Sequence changes in a minibinder for a MULE transposase domain-containing protein

The target is a MULE transposase domain-containing protein from Macrosiphini, possibly just one domain of it.

Target sequence: MAYTYPWTSAESSMRKARRAHVPVLPETLNALGEMLEEQENLIQCKGHRFFQECIVDGNGQAHVMFACSEVINDVILNEGTELHADATFKVIPSMPKCRQLFIMHIIIQNHSVPICYIIMESKTQNAYLTVLTSFKSIFPNVKPSVIMTDYEVGLKNAFSIVYPDAILVSCWFHYVQASI

Starting binder sequence: NDFFDDFDDDIEDMEDEMESFREDLRDAVEENDLEELRDELEEAGFSEEFIDFIIDAVDEYLEDSDDDDDDDYEDFLDLLPVILAIIAFHIKNF

The predicted pose of the binder on its target:
Amino acid sequence: MAYTYPWTSAESSMRKARRAHVPVLPETLNALGEMLEEQENLIQCKGHRFFQECIVDGNGQAHVMFACSEVINDVILNEGTELHADATFKVIPSMPKCRQLFIMHIIIQNHSVPICYIIMESKTQNAYLTVLTSFKSIFPNVKPSVIMTDYEVGLKNAFSIVYPDAILVSCWFHYVQASI
Amino acid sequence: NDFFDDFDDDIEDMEDEMESFREDLRDAVEENDLEELRDELEEAGFSEEFIDFIIDAVDEYLEDSDDDDDDDYEDFLDLLPVILAIIAFHIKNF
């Protein structure tokens, strides 16, 4: 048939052209961070960016930070800032490079308010020091008087370096359960 | 010990809500139901511009994953719903 449809060939070419304009989906936390940096205004909380930074630690591992400045500003106006930190594996992707979701909370009126979410590829002292230093740089008005966290030596050390005036309190019960 | 119990309860509630939303998103993507995915993202409060970006990326990914490699499909299903669940939880509740 001399008038065989160019439609099929044209349709395939149009799909490939459209695909060239669509961003490649990230397969790693570092690639996700790069995509989020390029699309900085797409994810907002109360009119401000929610994605804050993709942070590479001293061992080359990537960590992705989300936080809302408006929520943080609302809760730090209270007297006696108490910060709680915990990690969970419940929501974490099963990808080999993702180790934990690290969440910091401020306690207000006996309720916890999550102020920062960090997807971490490692949980070494260097990783914690790196992400906490970045958090303090971005949110210098967060000045905890008390920090409550699991007994994890690397995390406690990082907190004591970044917030040297805070009283560190550890929860042995959570540490023992995690280590068993 | 009431203090530690209250904190643990708040953390568990947050984890359960994020997990529930993650599974809803994963199910929509796994079933290739882009209209349901859009509805879930709209209900969660994402902007129309972000939803359009996500829907376009998912649609393109699903066309490419028909090729040969189920590993790319599972990596996508592991990472994207988790990120969206964290964001959706926070913008819905705070």
């Amino acid at each position: 048939m001399a008038y065989t449809y160019p439609w099929t060939s044209a349709e395939s070419s149009m799909r490939k052209a459209r695909r060239a304009h669509v961003p490649v989906l990230p397969e790693t936390l570092n690639a996700l961070g790069e995509m989020l940096e390029e699309q900085e205004n797409l994810i907002q909380c109360k009119g401000h960016r929610f994605f804050q930074e993709c942070i590479v630690d001293g061992n080359g591992q990537a960590h992705v930070m989300f936080a809302c400045s408006e929520v943080i500003n609302d809760v730090i106006l209270n007297e006696g800032t108490e910060l709680h930190a915990d990690a969970t594996f419940k929501v974490i992707p099963s990808m080999p490079k993702c180790r934990q979701l690290f969440i910091m909370h401020i306690i207000i009126q006996n309720h916890s308010v999550p102020i920062c979410y960090i997807i971490m590829e490692s949980k070494t002292q260097n990783a914690y020091l790196t992400v906490l230093t970045s958090f303090k740089s971005i949110f210098p008005n967060v000045k905890p008087s008390v920090i409550m966290t699991d007994y994890e030596v690397g995390l406690k050390n990082a907190f004591s370096i970044v917030y040297p005036d805070a009283i560190l309190v550890s929860c042995w019960f959570h540490y023992v359960q995690a280590s068993i | 010990n009431d203090f530690f119990d209250d904190f643990d309860d708040d953390i568990e509630d947050m984890e359960d809500e994020m997990e529930s939303f993650r599974e809803d998103l994963r199910d929509a993507v796994e079933e290739n139901d882009l209209e349901e995915l859009r509805d879930e993202l709209e209900e969660a409060g994402f902007s129309e511009e972000f939803i359009d970006f996500i829907i376009d990326a998912v649609d393109e990914y699903l066309e490419d994953s028909d090729d040969d490699d189920d590993d790319d499909y599972e990596d996508f299903l592991d990472l994207l719903p988790v990120i969206l669940a964290i964001i959706a939880f926070h913008i819905k509740n705070f």

Nothing here is measured in a laboratory: all structures and outcomes are computational predictions.

1. The first trial is F4A. The binder's Phe4, in the opening loop, rests on target Met148. Should the binder carry F4A, its predicted affinity holds about steady. Alanine makes no lasting contact, which suggests that the ring contributes little. The starting design remains the parent sequence.

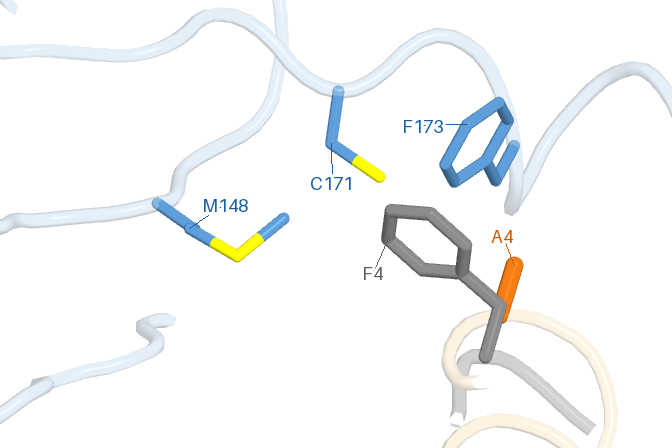
F4A beside target Met148, Cys171 and Phe173, with the old side chain gray, the new one orange and target residues blue. Dashes in these pictures mark polar contacts in a single prediction; the description keeps to bonds found in a majority of the models.

2. V82I enlarges a residue in binder helix 4 that touches target Val91 and Pro93. When binding is modelled, the mutation hurts it. Isoleucine also reaches target Ile92, while binder Phe53 loses target Gln39. The extra carbon may disturb a snug fit, though the contacts give no clear explanation. Valine stays.

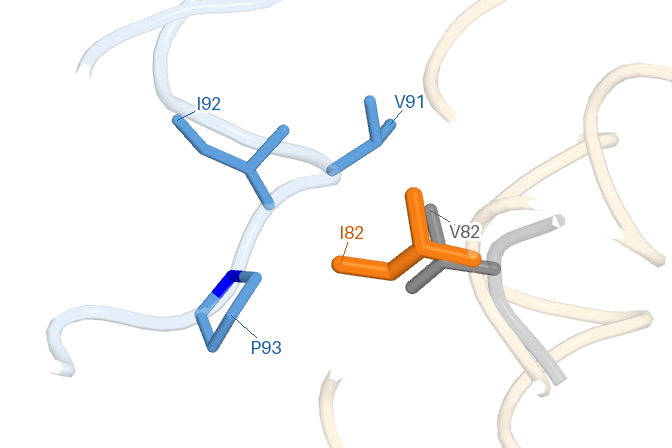
V82I with target Val91, Ile92 and Pro93.

3. D10E lengthens an acidic residue in binder helix 1 that only grazes target Ser112. Relative to the parent sequence, it makes the predicted interaction stronger. Glutamate lies against target His111 and hydrogen-bonds to both that residue and the Ser112 backbone. The added methylene probably brings the carboxylate within reach of these partners. D10E joins the parent sequence.

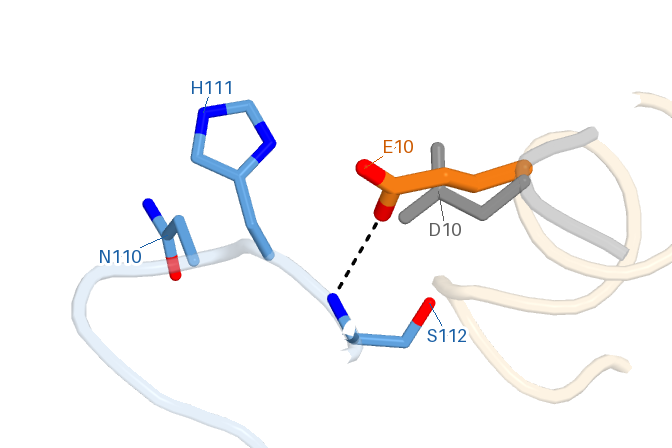
D10E with target Asn110, His111 and Ser112.

4. This trial is E15I+A57G+E60R+I91D. Binder Glu15 touches target Thr88, near the like-charged Asp86. Binder Glu60 touches target Val22, which Ala57 skims, and binder Ile91 brushes target Gln44. With these mutations introduced, predicted affinity falls sharply. Ile15 contacts target Thr88, Lys90 and Ile103, Arg60 keeps Val22, Gly57 loses touch, and Asp91 grazes Cys45 and Lys46. Glycine may loosen helix 3, but no single cause is isolated, and none of the mutations is kept.

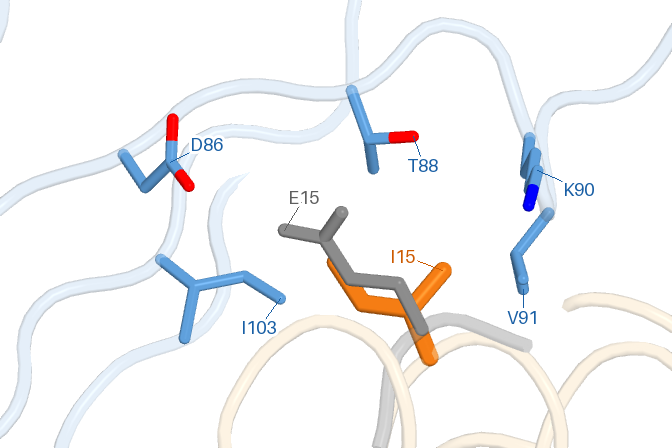
E15I with target Asp86, Thr88, Lys90, Val91 and Ile103.

5. In D5L+F7L+D8Y+H90W, binder Asp5 has no regular partner, while Phe7 lies against target Ile107, Asn110 and His111. Binder Asp8 hydrogen-bonds to target His174, and binder His90 touches target Phe50 and hydrogen-bonds to Tyr117. With the set installed, the design is predicted to be a far inferior binder, with no reliable docking arrangement. Bulky rings replacing hydrogen-bonding residues could be responsible, as could the loss of Phe7. The parent sequence stands.

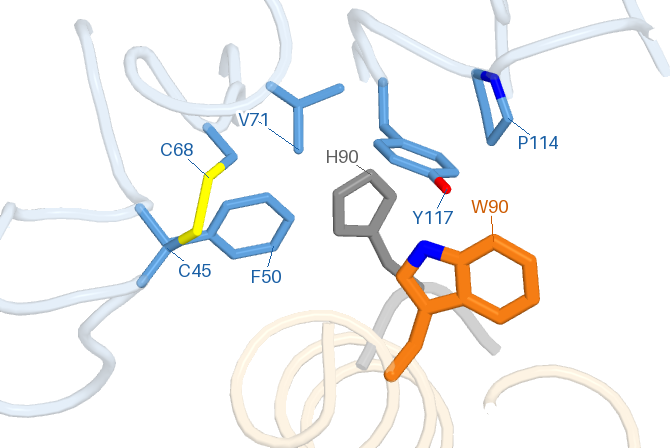
H90W with target Cys45, Phe50, Cys68, Val71, Pro114 and Tyr117.

6. F7P alone replaces the ring near the start of binder helix 1 that meets target Ile107, Asn110 and His111. Versus the parent sequence, this variant is computed to be the weaker binder. Proline keeps Ile107 and Asn110 but loses His111. Since a helix's first turn often tolerates proline, the smaller contact surface is the likelier cause. Phe7 is retained.

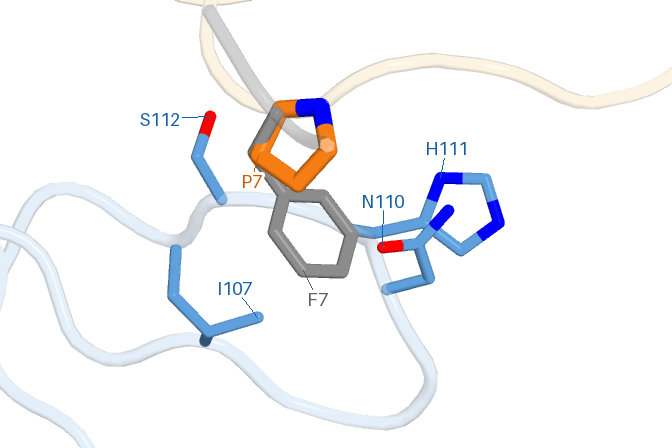
F7P with target Ile107, Asn110, His111 and Ser112.

7. E10R reverses the charge of the binder glutamate bonded to target His111 and Ser112. Should the binder carry it, the expected affinity falls. Arginine trades those bonds for one to the backbone of target Asn110. Taken with the aspartate result, this suggests that the site prefers a hydrogen-bond acceptor with sufficient reach. Glu10 stays.

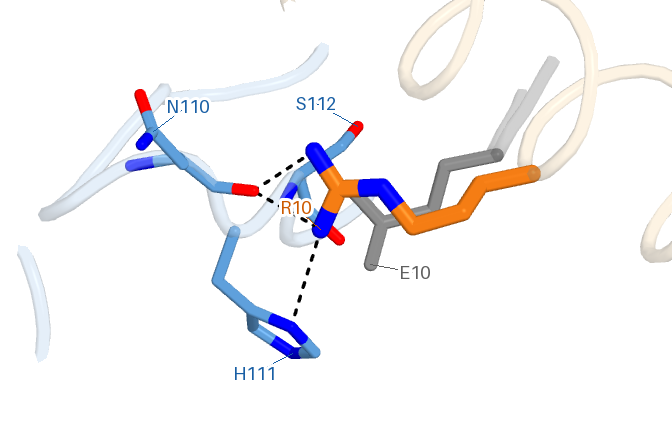
E10R with target Asn110, His111 and Ser112.

8. S47K alters a binder loop residue in slight contact with target Leu42. In the model, it helps binding. Lysine lies along Leu42 and hydrogen-bonds to the backbone of target Asn41, so its hydrocarbon stem and terminal amine both appear useful. Elsewhere, binder Ile86 gains target Phe50 and Phe66, while binder His90 loses its bond to target Tyr117. S47K is carried forward.

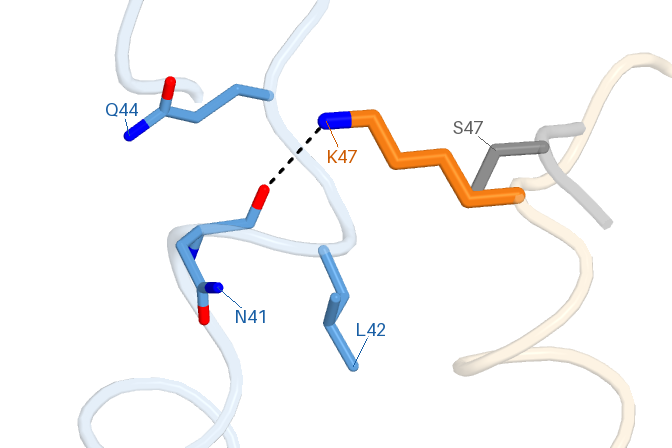
S47K with target Asn41, Leu42 and Gln44.

9. E19P changes a residue within binder helix 1 that leans on target Lys90. Relative to the parent sequence, the predicted interaction is far weaker, and the model cannot place the binder with confidence. Proline lacks the backbone amide hydrogen that a helix needs, so it probably distorts this contact-bearing segment, besides removing an acid beside a lysine. It is discarded.

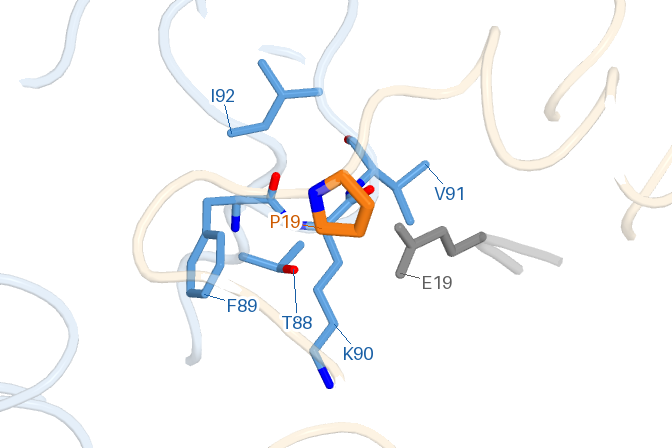
E19P, overlaid on the parent's pose, with target Thr88, Phe89, Lys90, Val91 and Ile92.

10. Next is M14R+E15V+R22F+F50Y. Binder Met14 touches target Ile103, His105 and Pro114, and Glu15 hydrogen-bonds to target Thr88. Binder Arg22 meets target Val91 and bonds to the Ile92 backbone, while binder Phe50 covers target Leu42 and Ile43. With these introduced, computed affinity drops steeply and no dependable complex emerges. Burying arginine in Met14's largely nonpolar site is one plausible cause among several. The parent sequence is unchanged.

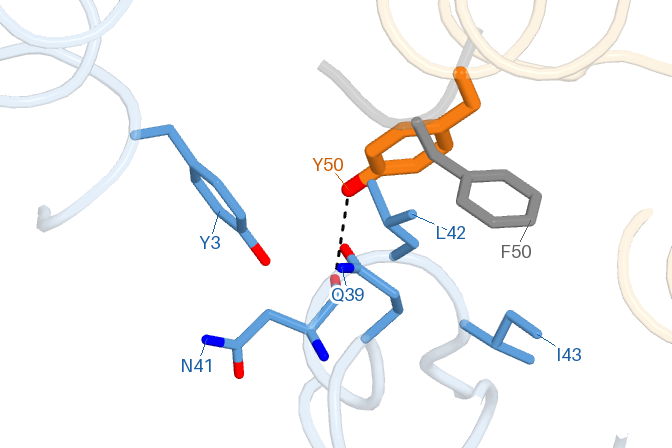
F50Y with target Tyr3, Gln39, Asn41, Leu42 and Ile43.

11. This trial combines F7P+D8E+D59E+F94N. Binder Phe7 now touches target His84 as well as its earlier partners, Asp8 bonds to target His174, and Asp59 has no regular contact. The binder's terminal Phe94 sits against target Val71, Val113 and Pro114. With the set installed, the predicted binder is inferior. It shifts position, Pro7 loses His84 and His111, Glu8 exchanges His174 for His84, and Glu59 stays free. Asn94 keeps a backbone bond to target Lys46 but loses Val113 and Pro114. F7P, unfavorable alone, probably contributes. The set is dropped.

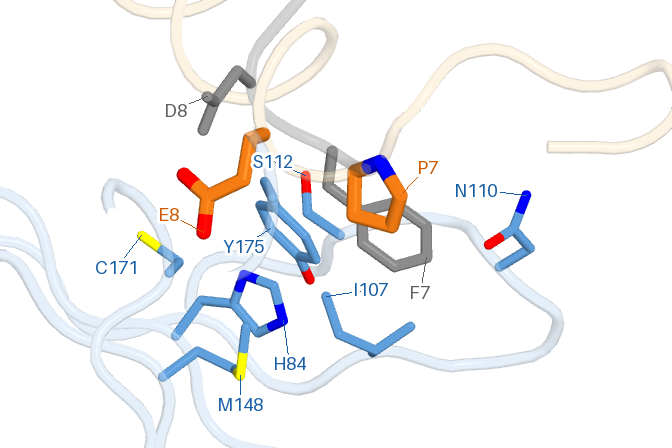
F7P+D8E with target His84, Ile107, Asn110, Ser112, Met148, Cys171 and Tyr175.

12. F7M+M14F+E49L+F50Y changes binder Phe7 and Met14, which sit by target Ile107 and Ile103 respectively, and binder Glu49 and Phe50, which both touch target Leu42. Versus the parent sequence, this variant is predicted to bind far more weakly. In a shifted pose, Phe14 adds target Tyr117, but Met7 keeps only Ile107, Leu49 loses contact, and Tyr50 only skims Leu42 and Ile43. A hydroxyl may suit that nonpolar patch poorly, although F50Y is never tested alone. None is adopted.

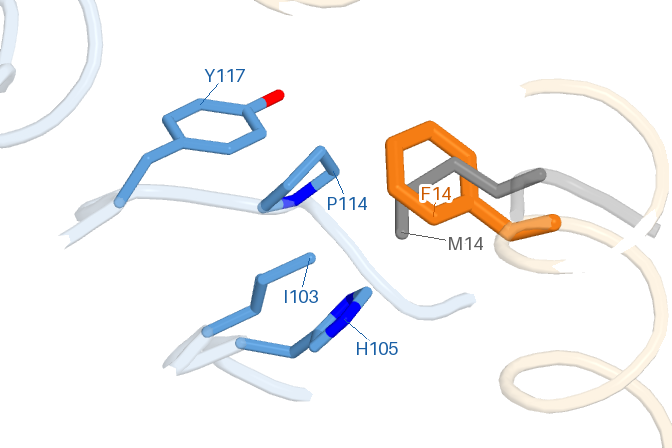
M14F with target Ile103, His105, Pro114 and Tyr117.

13. F7I+A57Y+D75Y+D78T again replaces the ring beside target Ile107. Binder Ala57 grazes target Val22, Pro23 and Leu25, Asp75 grazes target Met95 and Pro96, and Asp78 hydrogen-bonds to target Ser94. Should the binder carry these mutations, its modelled affinity falls. Ile7 touches target Ile107, His111 and Ser112, Tyr57 reaches Leu25 and Met35, Tyr75 reaches Glu27 and Met95, and Thr78 meets Pro93. The binder shifts, however, and its Glu12 and Asp16 lose salt bridges to target Lys90, which may outweigh the added packing. The parent sequence stands.

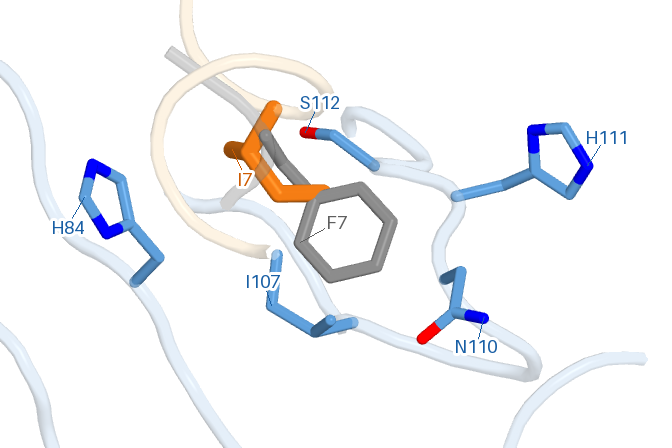
F7I with target His84, Ile107, Asn110, His111 and Ser112.

14. In D5S+D72E+L79N+P81L, binder Asp5 brushes target His174, and the other positions lie in helix 4. There Asp72 is near the like-charged target Glu27, Leu79 touches target Pro26 and Leu32, and Pro81 has no regular partner. When binding is modelled, the combination helps. The pose shifts, and Asn79 touches target Leu29 and hydrogen-bonds to Arg99. Ser5 grazes target Asn110, Glu72 remains near Glu27, and Leu81 stays free. The new bond may help, and removing proline may steady the helix, but their contributions cannot be separated. All enter the parent sequence.

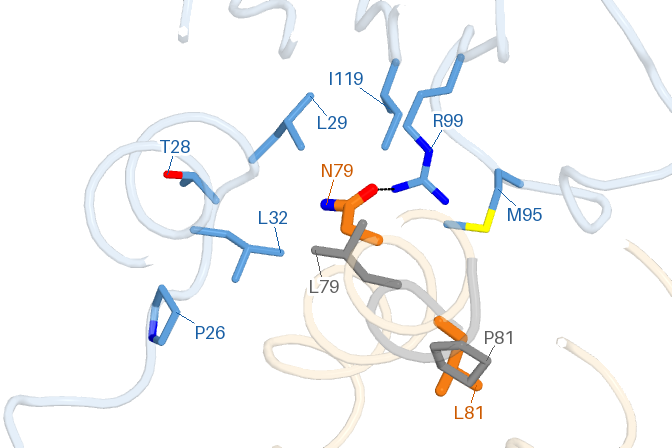
L79N+P81L with target Pro26, Thr28, Leu29, Leu32, Met95, Arg99 and Ile119.

15. I86F enlarges a residue in binder helix 4 that nestles among target Phe50, Phe66, Leu101, Tyr117 and Ile119. Relative to the parent sequence, the predicted interaction is much weaker. The ring loses target Phe50 and the binder moves, separating its Met14 from target Ile103. Isoleucine probably fills this pocket already, leaving no room for phenylalanine. Ile86 stays.

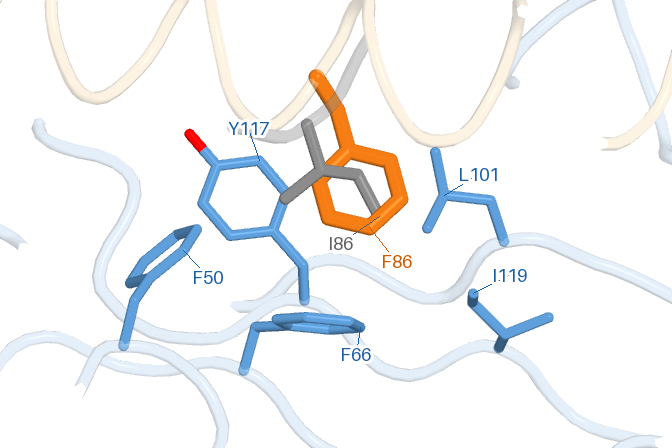
I86F with target Phe50, Phe66, Leu101, Tyr117 and Ile119.

16. D6N neutralizes a residue at the start of binder helix 1 that lightly touches target Asn110. With it introduced, predicted affinity is about unchanged. Asparagine hydrogen-bonds to target His111 and the Asn110 backbone, but binder Glu63 loses its salt bridge to target Arg19, and binder Tyr73 its bond to target Glu27. The gains and losses may cancel. Asp6 is retained.

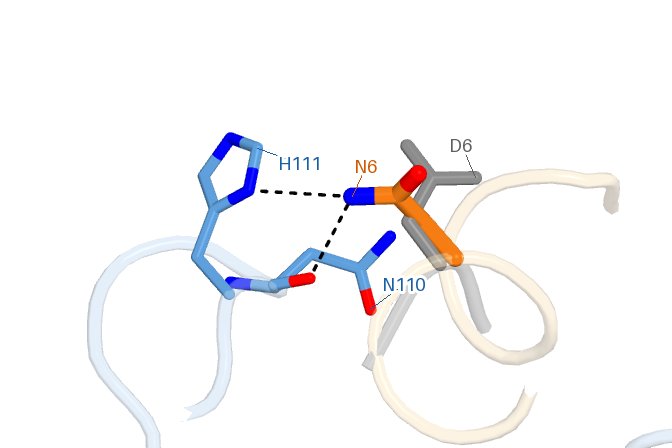
D6N with target Asn110 and His111.

The best design comes from trial 14 and carries D5S+D10E+S47K+D72E+L79N+P81L. It is predicted to bind far better than the starting design, with a confidently modelled interface.

Final binder sequence: NDFFSDFDDEIEDMEDEMESFREDLRDAVEENDLEELRDELEEAGFKEEFIDFIIDAVDEYLEDSDDDDDDEYEDFLDNLLVILAIIAFHIKNF

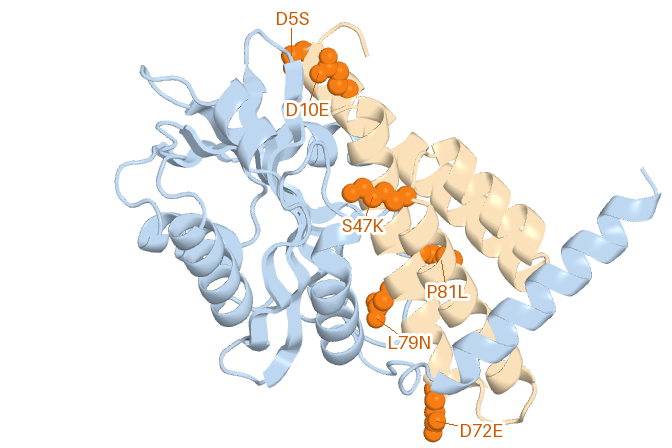
The final complex, with the target pale blue, the binder pale orange and the side chains that differ from the start as orange spheres.

The predictions favor a closely fitted nonpolar core. In binder helix 4, Val82, Ile83, Ile86 and Ile87 cover a target surface that includes Phe50, Phe66, Val91 and Ile119, and enlarging position 82 or 86 is unfavorable. They also favor Phe7 against target Ile107 and His111. Binder Met14 by target Ile103, binder Phe50 by target Leu42 and Ile43, and binder Phe94 by target Val113 and Pro114 extend the packing, though these are changed only in combinations.

Around this core, the predictions favor polar side chains that reach their partners: Glu10 for target His111 and Ser112, and Lys47 for target Asn41 and Leu42. Less directly supported are Asn79 by target Arg99 and acidic binder residues facing target Lys90 and Arg19. Binder positions 4 and 6 tolerate the mutations tried. The predictions argue against arginine at binder position 10, proline at 7 or 19, and assuming that an extra contact must improve the fit.